A tyrosine on one helix of the target, a PIN domain-containing protein from the Patescibacteria group, lay against both CDR1 and CDR2 of the starting nanobody, offering a broad ring in a site that mixed greasy and charged side chains. All structures and binding effects described here were computed, and none was measured in an experiment.

Target: MMKLYLDNSFLNRPFDNPNVVQNRLEAEILFLILRLVRERKVILVNSAMIEYENSLNPFPERKAFIKEFLKNSKIYQNVDEEIYFEAKRIVKKFKIKPIDALHLATAIKAKVDYFITCDYNLVRKFKGKLKVITPLNFLREYEKYKN

Starting nanobody: QVQLVESGGGLVQAGGSLRLSCAASGNFVLFRGWGWYRQTPGSQRELVATIFTMRDDDAGNTNYVDSVKGRFTISGDNAKNTVYLQMSSLKPEDTAVYYCNLITFSRSGRGLQNYWGQGTQVTVSS

Residues are numbered sequentially along each chain, with no antibody scheme. That tyrosine was the target's Tyr84, and a neighbouring helix carried Tyr52. Each round mutated the reference, meaning the best design so far, and was compared with it.

The first round made M54L/R110G. In the binder's CDR2, Met54 rested against the target's Tyr84, Ala87, Lys88 and Pro98, while Arg110 in CDR3 lay on the target's Tyr76. The pair came out behind in the prediction. The variant could not be placed reliably, so either the branched leucine or the loss of the arginine side chain may have been responsible.

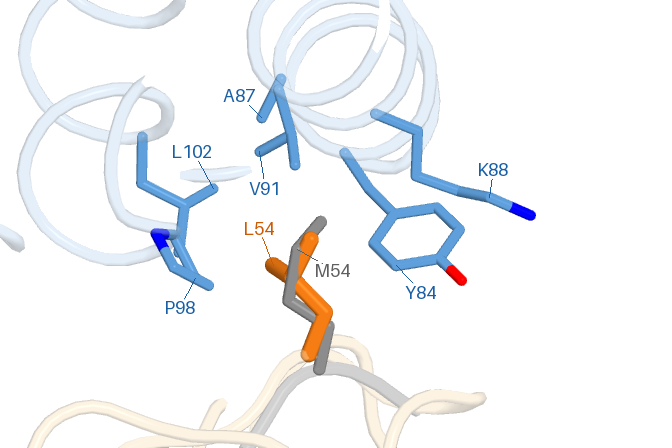
M54L beside the target's Tyr84, Ala87, Lys88 and Pro98, with the old side chain in gray, the new one in orange and target residues in blue. In every panel, a dashed line is a polar contact in that particular model; the text follows the consensus of the predictions, so the two can differ.

R107K changed a CDR3 arginine that leaned on the target's Glu81. Predicted binding was essentially unchanged, and the starting design remained the reference. The lysine only grazed Asn78 and Glu81, while the binder's Arg110 gained a salt bridge to Glu51. Either long cation seemed acceptable near this acidic patch.

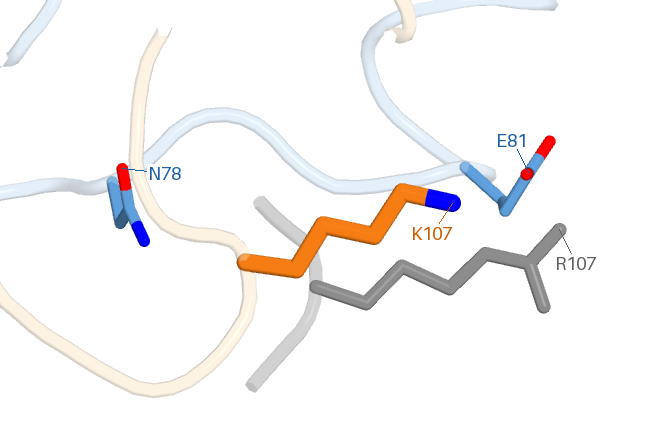
R107K with the target's Asn78 and Glu81.

M54L/G111R again replaced the methionine beside the target's Tyr84, along with a CDR3 glycine that made backbone hydrogen bonds to Tyr76 and Asn78. The calculation disfavored it. No dependable pose emerged. Leu54 was common to both losing pairs, which made it suspect, but an arginine could also have strained a backbone suited to glycine.

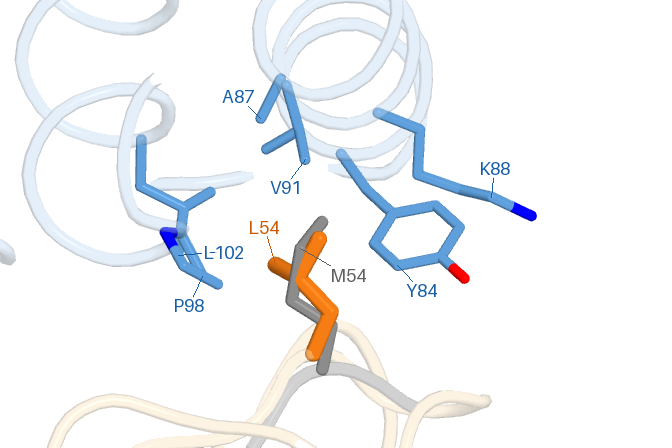
M54L among the target's Tyr84, Ala87, Lys88, Val91, Pro98 and Leu102.

In CDR1, L30F altered a leucine touching the target's Asp80, Glu81 and Tyr84. This was predicted to improve binding, and it became the reference. Phe30 kept those neighbours and also reached Val79, and the binder's Asp56 added a backbone hydrogen bond to Tyr84. The larger, flatter ring probably covered this surface more fully.

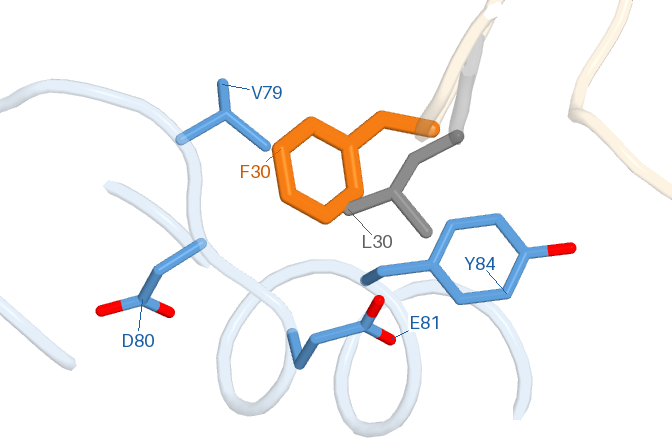
L30F with the target's Val79, Asp80, Glu81 and Tyr84.

F30N then put a small amide in place of the ring spanning the target's Val79, Asp80, Glu81 and Tyr84. Predicted binding was much weaker. Asn30 hydrogen-bonded to Glu81 and still touched Tyr84, but it let go of Val79 and Asp80, and some packing by CDR2 and CDR3 disappeared too. A hydrogen bond was apparently a poor exchange for nonpolar coverage.

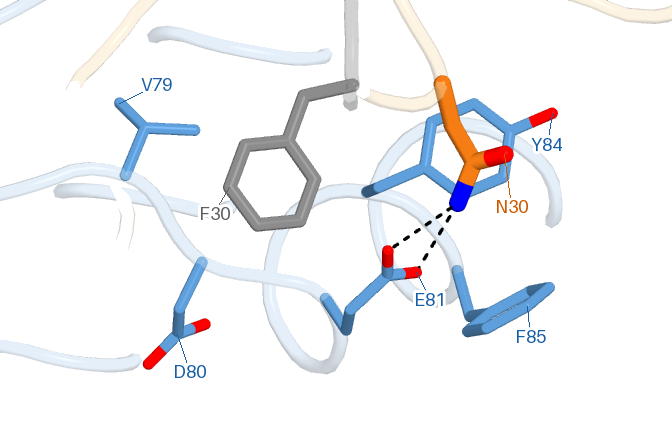
F30N with the target's Val79, Asp80, Glu81, Tyr84 and Phe85.

R32K/G33T changed adjacent CDR1 residues: Arg32 had no lasting contact, and Gly33 only brushed the target's Tyr52. The pair came out ahead in the prediction and joined Phe30 in the reference. Thr33 hydrogen-bonded to Tyr52 through both backbone and side chain and packed against Leu56, whereas Lys32 scarcely reached Tyr52. The binder's Ile103 also gained a backbone hydrogen bond to Tyr52 and contact with Leu56. Threonine's hydroxyl and methyl would suit such neighbours, though the two mutations were never separated.

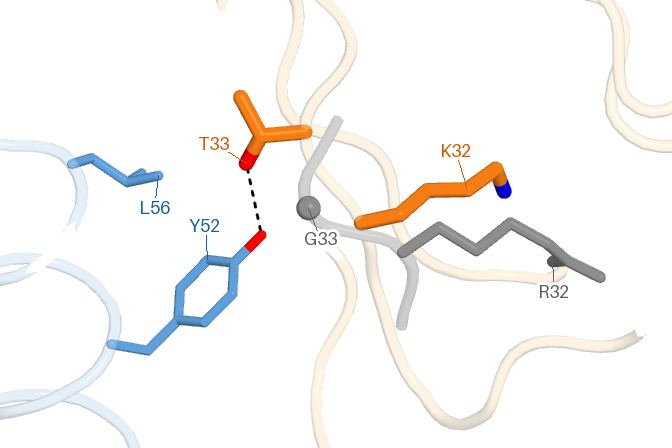
G33T and R32K with the target's Tyr52 and Leu56.

Next came R107Y, at a CDR3 arginine that by now made only glancing contact with the target's Asn78. Predicted binding was reduced. The tyrosine hardly met Glu81, while the binder's Phe105 lost Val79 and Ser108 lost a backbone hydrogen bond to Asn78. Since lysine had been tolerated, a flexible positive side chain may suit this spot better than a neutral ring.

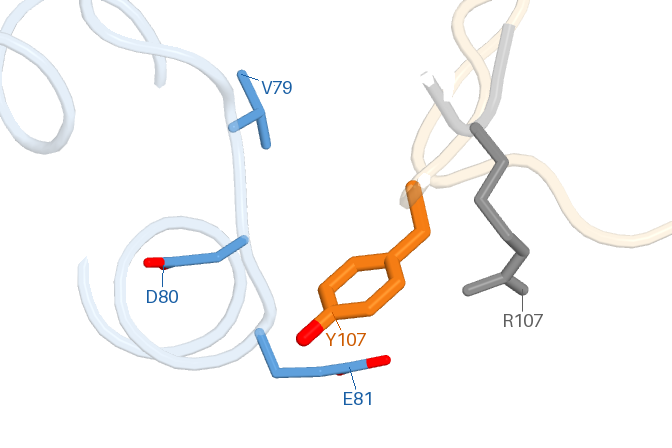
R107Y with the target's Val79, Asp80 and Glu81.

F105D replaced a CDR3 ring seated against the target's Ala48, Tyr52 and Val79. The calculation strongly disfavored it. Asp105 found no stable partner, and the loop lost its backbone hydrogen bonds to Tyr76 and Asn78. A short carboxylate is costly to bury among nonpolar groups, and the ring had probably steadied the rest of the loop.

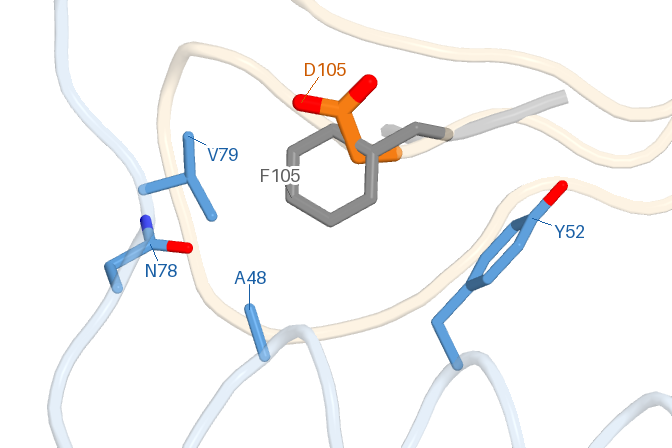
F105D with the target's Ala48, Tyr52, Asn78 and Val79.

D56G/T104D removed the CDR2 aspartate that hydrogen-bonded to the target's Tyr84 through side chain and backbone, and put an aspartate at a CDR3 position just skimming Tyr52. The variant fell far behind in the prediction. Its position on the target was uncertain. Lost hydrogen bonding, a looser CDR2 or the new charge near Tyr52 could each have contributed.

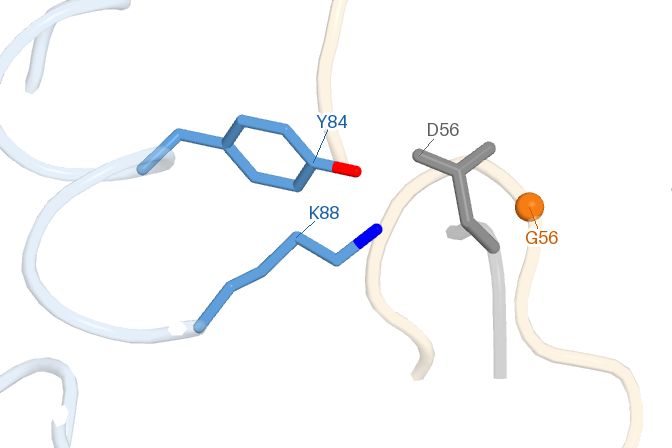
D56G with the target's Tyr84 and Lys88.

T33S/G109A took a methyl from the binder's Thr33, which engaged the target's Tyr52 and Leu56, and added one to Gly109, whose backbone bonded to Tyr76. These changes were predicted to impair binding severely. There was no trustworthy pose to inspect. Serine might have given up packing on Leu56, or alanine might have distorted the CDR3 loop.

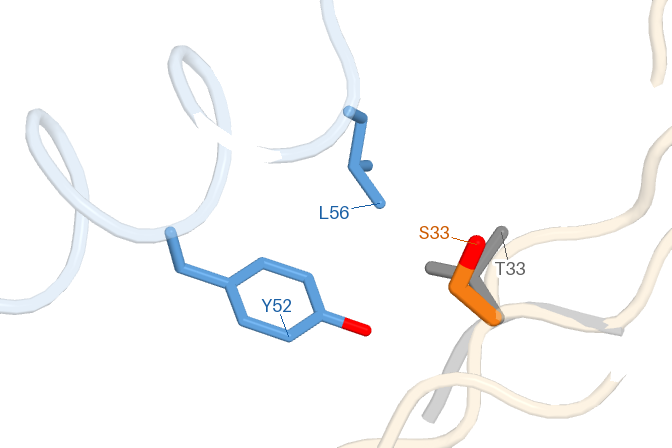
T33S with the target's Tyr52 and Leu56, the variant overlaid on the earlier design's pose.

I103L swapped isomers at a CDR3 position that packed against the target's Tyr52 and Leu56 and made a backbone hydrogen bond to Tyr52. Predicted binding dropped sharply. Leu103 kept all of this and even reached Ser55, so its own contacts did not explain the result. CDR3 did lose its backbone bonds to Tyr76 and Asn78, and Met54 left Ala87, suggesting that moving the branch point shifted the wider fit.

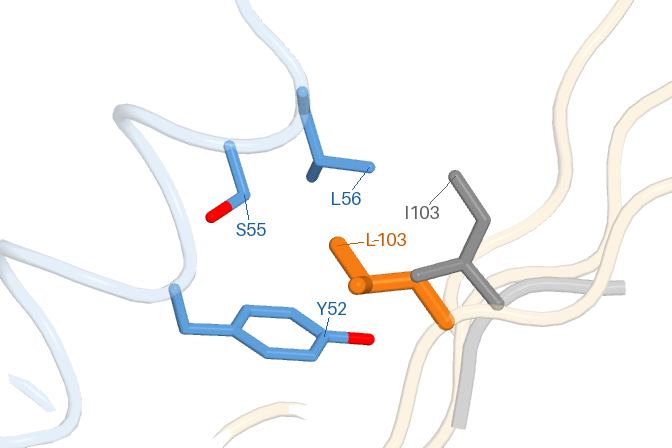
I103L with the target's Tyr52, Ser55 and Leu56.

F31L shrank the CDR1 residue lying against the target's Met49, Tyr52 and Leu102. It came out well behind in the prediction. The model could not settle on a pose. Leucine is also hydrophobic, so this patch probably needed the size or flat shape of the ring.

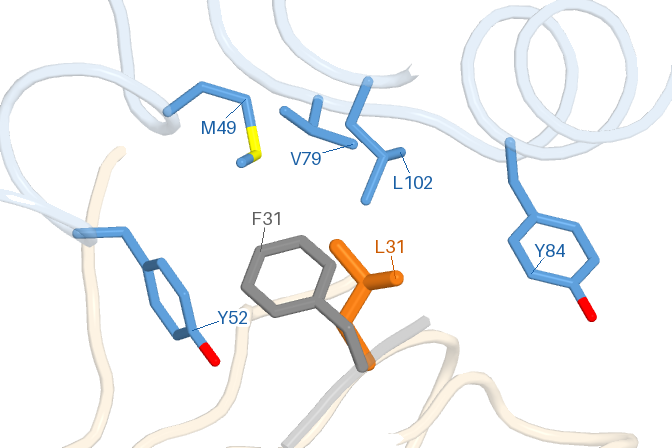
F31L with the target's Met49, Tyr52, Val79, Tyr84 and Leu102.

F30K/G109K placed lysines at the binder's Phe30, which covered the target's Val79, Asp80, Glu81 and Tyr84, and at Gly109, backbone-bonded to Tyr76. Predicted binding was greatly reduced. No convincing arrangement was found, and the cost could not be divided between losing the ring and losing the glycine.

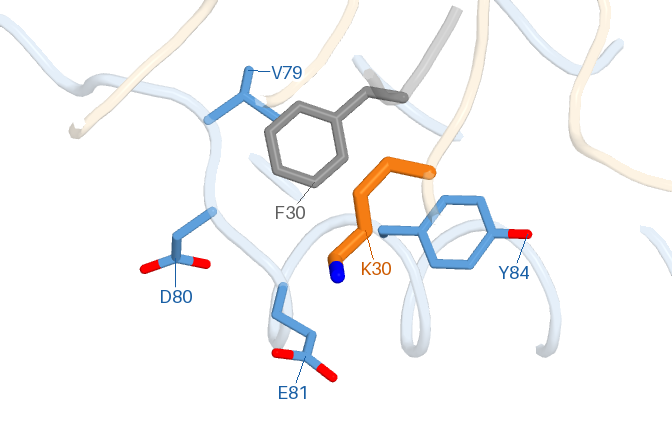
F30K with the target's Val79, Asp80, Glu81 and Tyr84.

F30R changed only the binder's ring over that same stretch, with its acidic Asp80 and Glu81. The calculation disfavored it heavily. It too gave no reliable pose. Read alongside Asn30, this suggested that the position needed nonpolar packing more than a partner for the nearby acids.

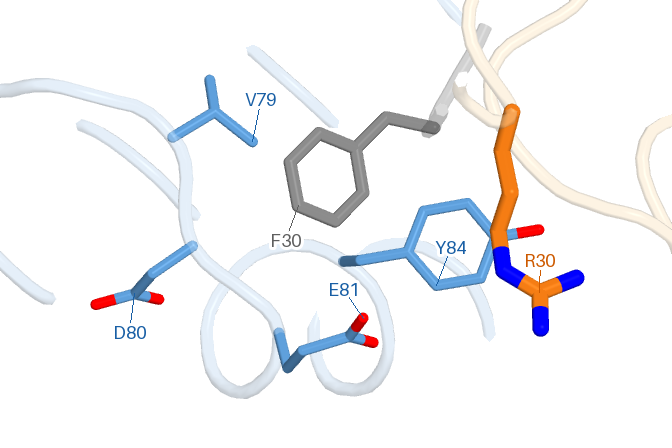
F30R with the target's Val79, Asp80, Glu81 and Tyr84, the variant overlaid on the earlier design's pose.

F30L/D56G altered two of the binder's contacts with the target's Tyr84, the CDR1 ring and the hydrogen-bonding CDR2 aspartate. Predicted binding was far weaker. Leu30 touched only Asp80 and Tyr84, and Gly56 made no persistent contact. The binder's Arg55 gained backbone hydrogen bonds to Tyr84 and Lys88, but CDR3 lost those to Tyr76 and Asn78. Leucine had already trailed phenylalanine here, and removing the aspartate may have added to the cost.

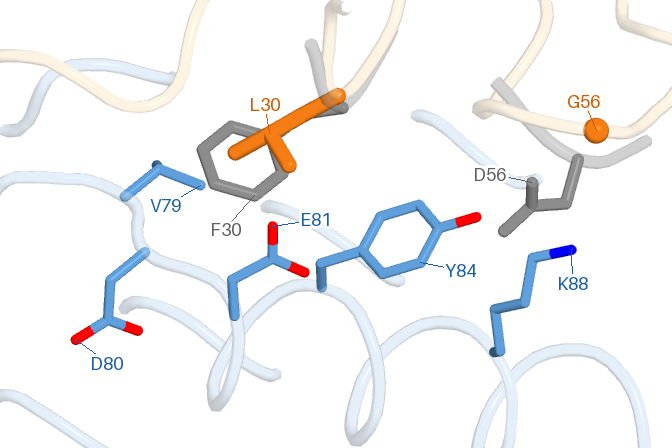
F30L and D56G with the target's Val79, Asp80, Glu81, Tyr84 and Lys88.

T33M lengthened the CDR1 residue that hydrogen-bonded to the target's Tyr52 and touched Leu56. The prediction put it far behind. The complex was left poorly defined. Methionine has no hydroxyl and may be too long for a space that had accommodated glycine and threonine.

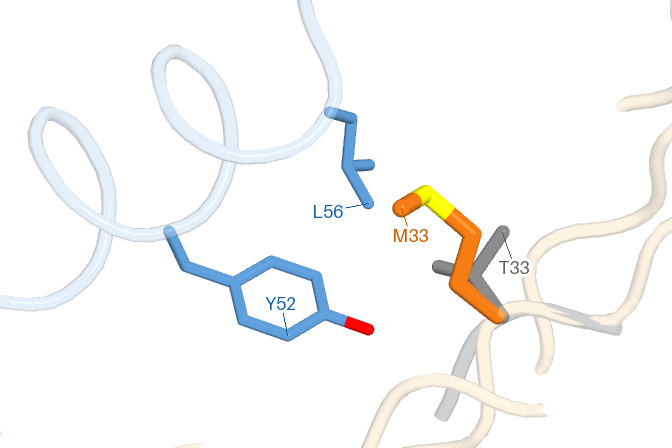
T33M with the target's Tyr52 and Leu56, the variant overlaid on the earlier design's pose.

L112Q made a polar residue of a CDR3 leucine resting on the target's Tyr52 and Ser55. Predicted binding was improved, and the mutation was kept. Gln112 packed on Tyr52 alone; elsewhere in the binder, Arg55 gained a backbone hydrogen bond to Tyr84 and Ser108 lost one to Asn78. These contacts did not clearly account for the gain, though an amide may be more comfortable if the position is partly exposed to water.

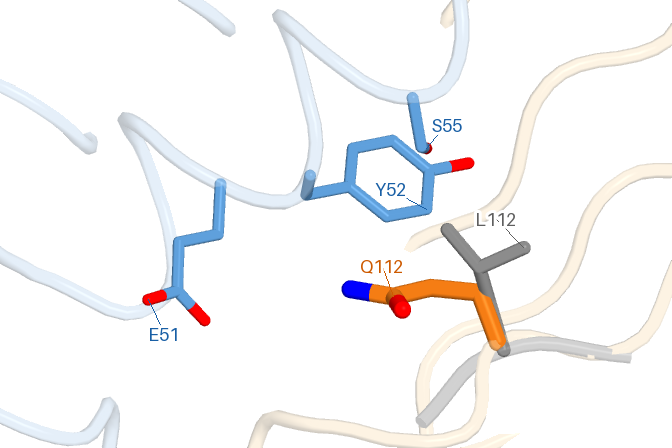
L112Q with the target's Glu51, Tyr52 and Ser55.

That design, L30F/R32K/G33T/L112Q, was the best overall. Its predicted binding was much stronger than that of the starting nanobody, and its interface was modelled with confidence.

Final nanobody: QVQLVESGGGLVQAGGSLRLSCAASGNFVFFKTWGWYRQTPGSQRELVATIFTMRDDDAGNTNYVDSVKGRFTISGDNAKNTVYLQMSSLKPEDTAVYYCNLITFSRSGRGQQNYWGQGTQVTVSS

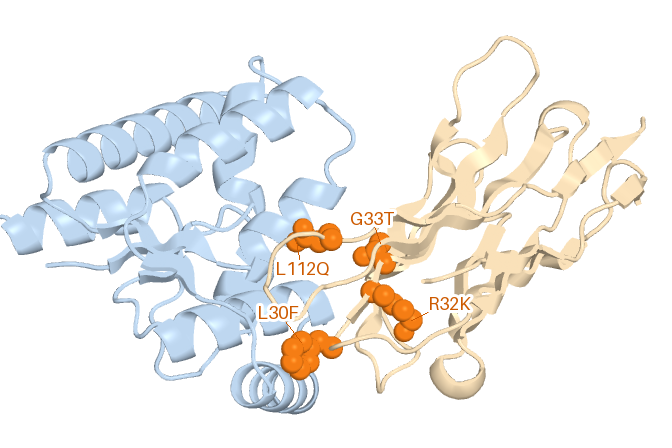
The final complex, with the target in pale blue, the binder in pale orange and side chains that differ from the start as orange spheres.

On this target, the predictions favored close nonpolar packing around the two helical tyrosines. The binder did best with phenylalanine at position 30 against the target's Val79 and Tyr84, at 31 against Met49, Tyr52 and Leu102, and at 105 against Ala48, Tyr52 and Val79. Beside the target's Tyr52 and Leu56, the calculation preferred a small hydroxyl-bearing threonine at 33 and isoleucine at 103, with a polar glutamine at 112 also on Tyr52.

Other contacts in the final model were less directly tested. The binder's Phe52, never mutated, packed on the target's Tyr52, Pro98, Ile99 and Leu102, and Met54 lay among Tyr84, Ala87, Lys88, Pro98 and Leu102. Asp56 hydrogen-bonded to Tyr84 and paired with Lys88, Arg55 and Arg107 formed salt bridges with Glu81, and Arg110 formed one with Glu51. The CDR3 backbone bonded to the target's Tyr76 and Asn78.

The predictions argued against polar or charged residues at binder position 30, leucine at 31 or 103, methionine at 33, aspartate at 105 and tyrosine at 107. Replacing Met54, Asp56, Gly109, Arg110 or Gly111 was also disfavored, though only ever in combination with another mutation.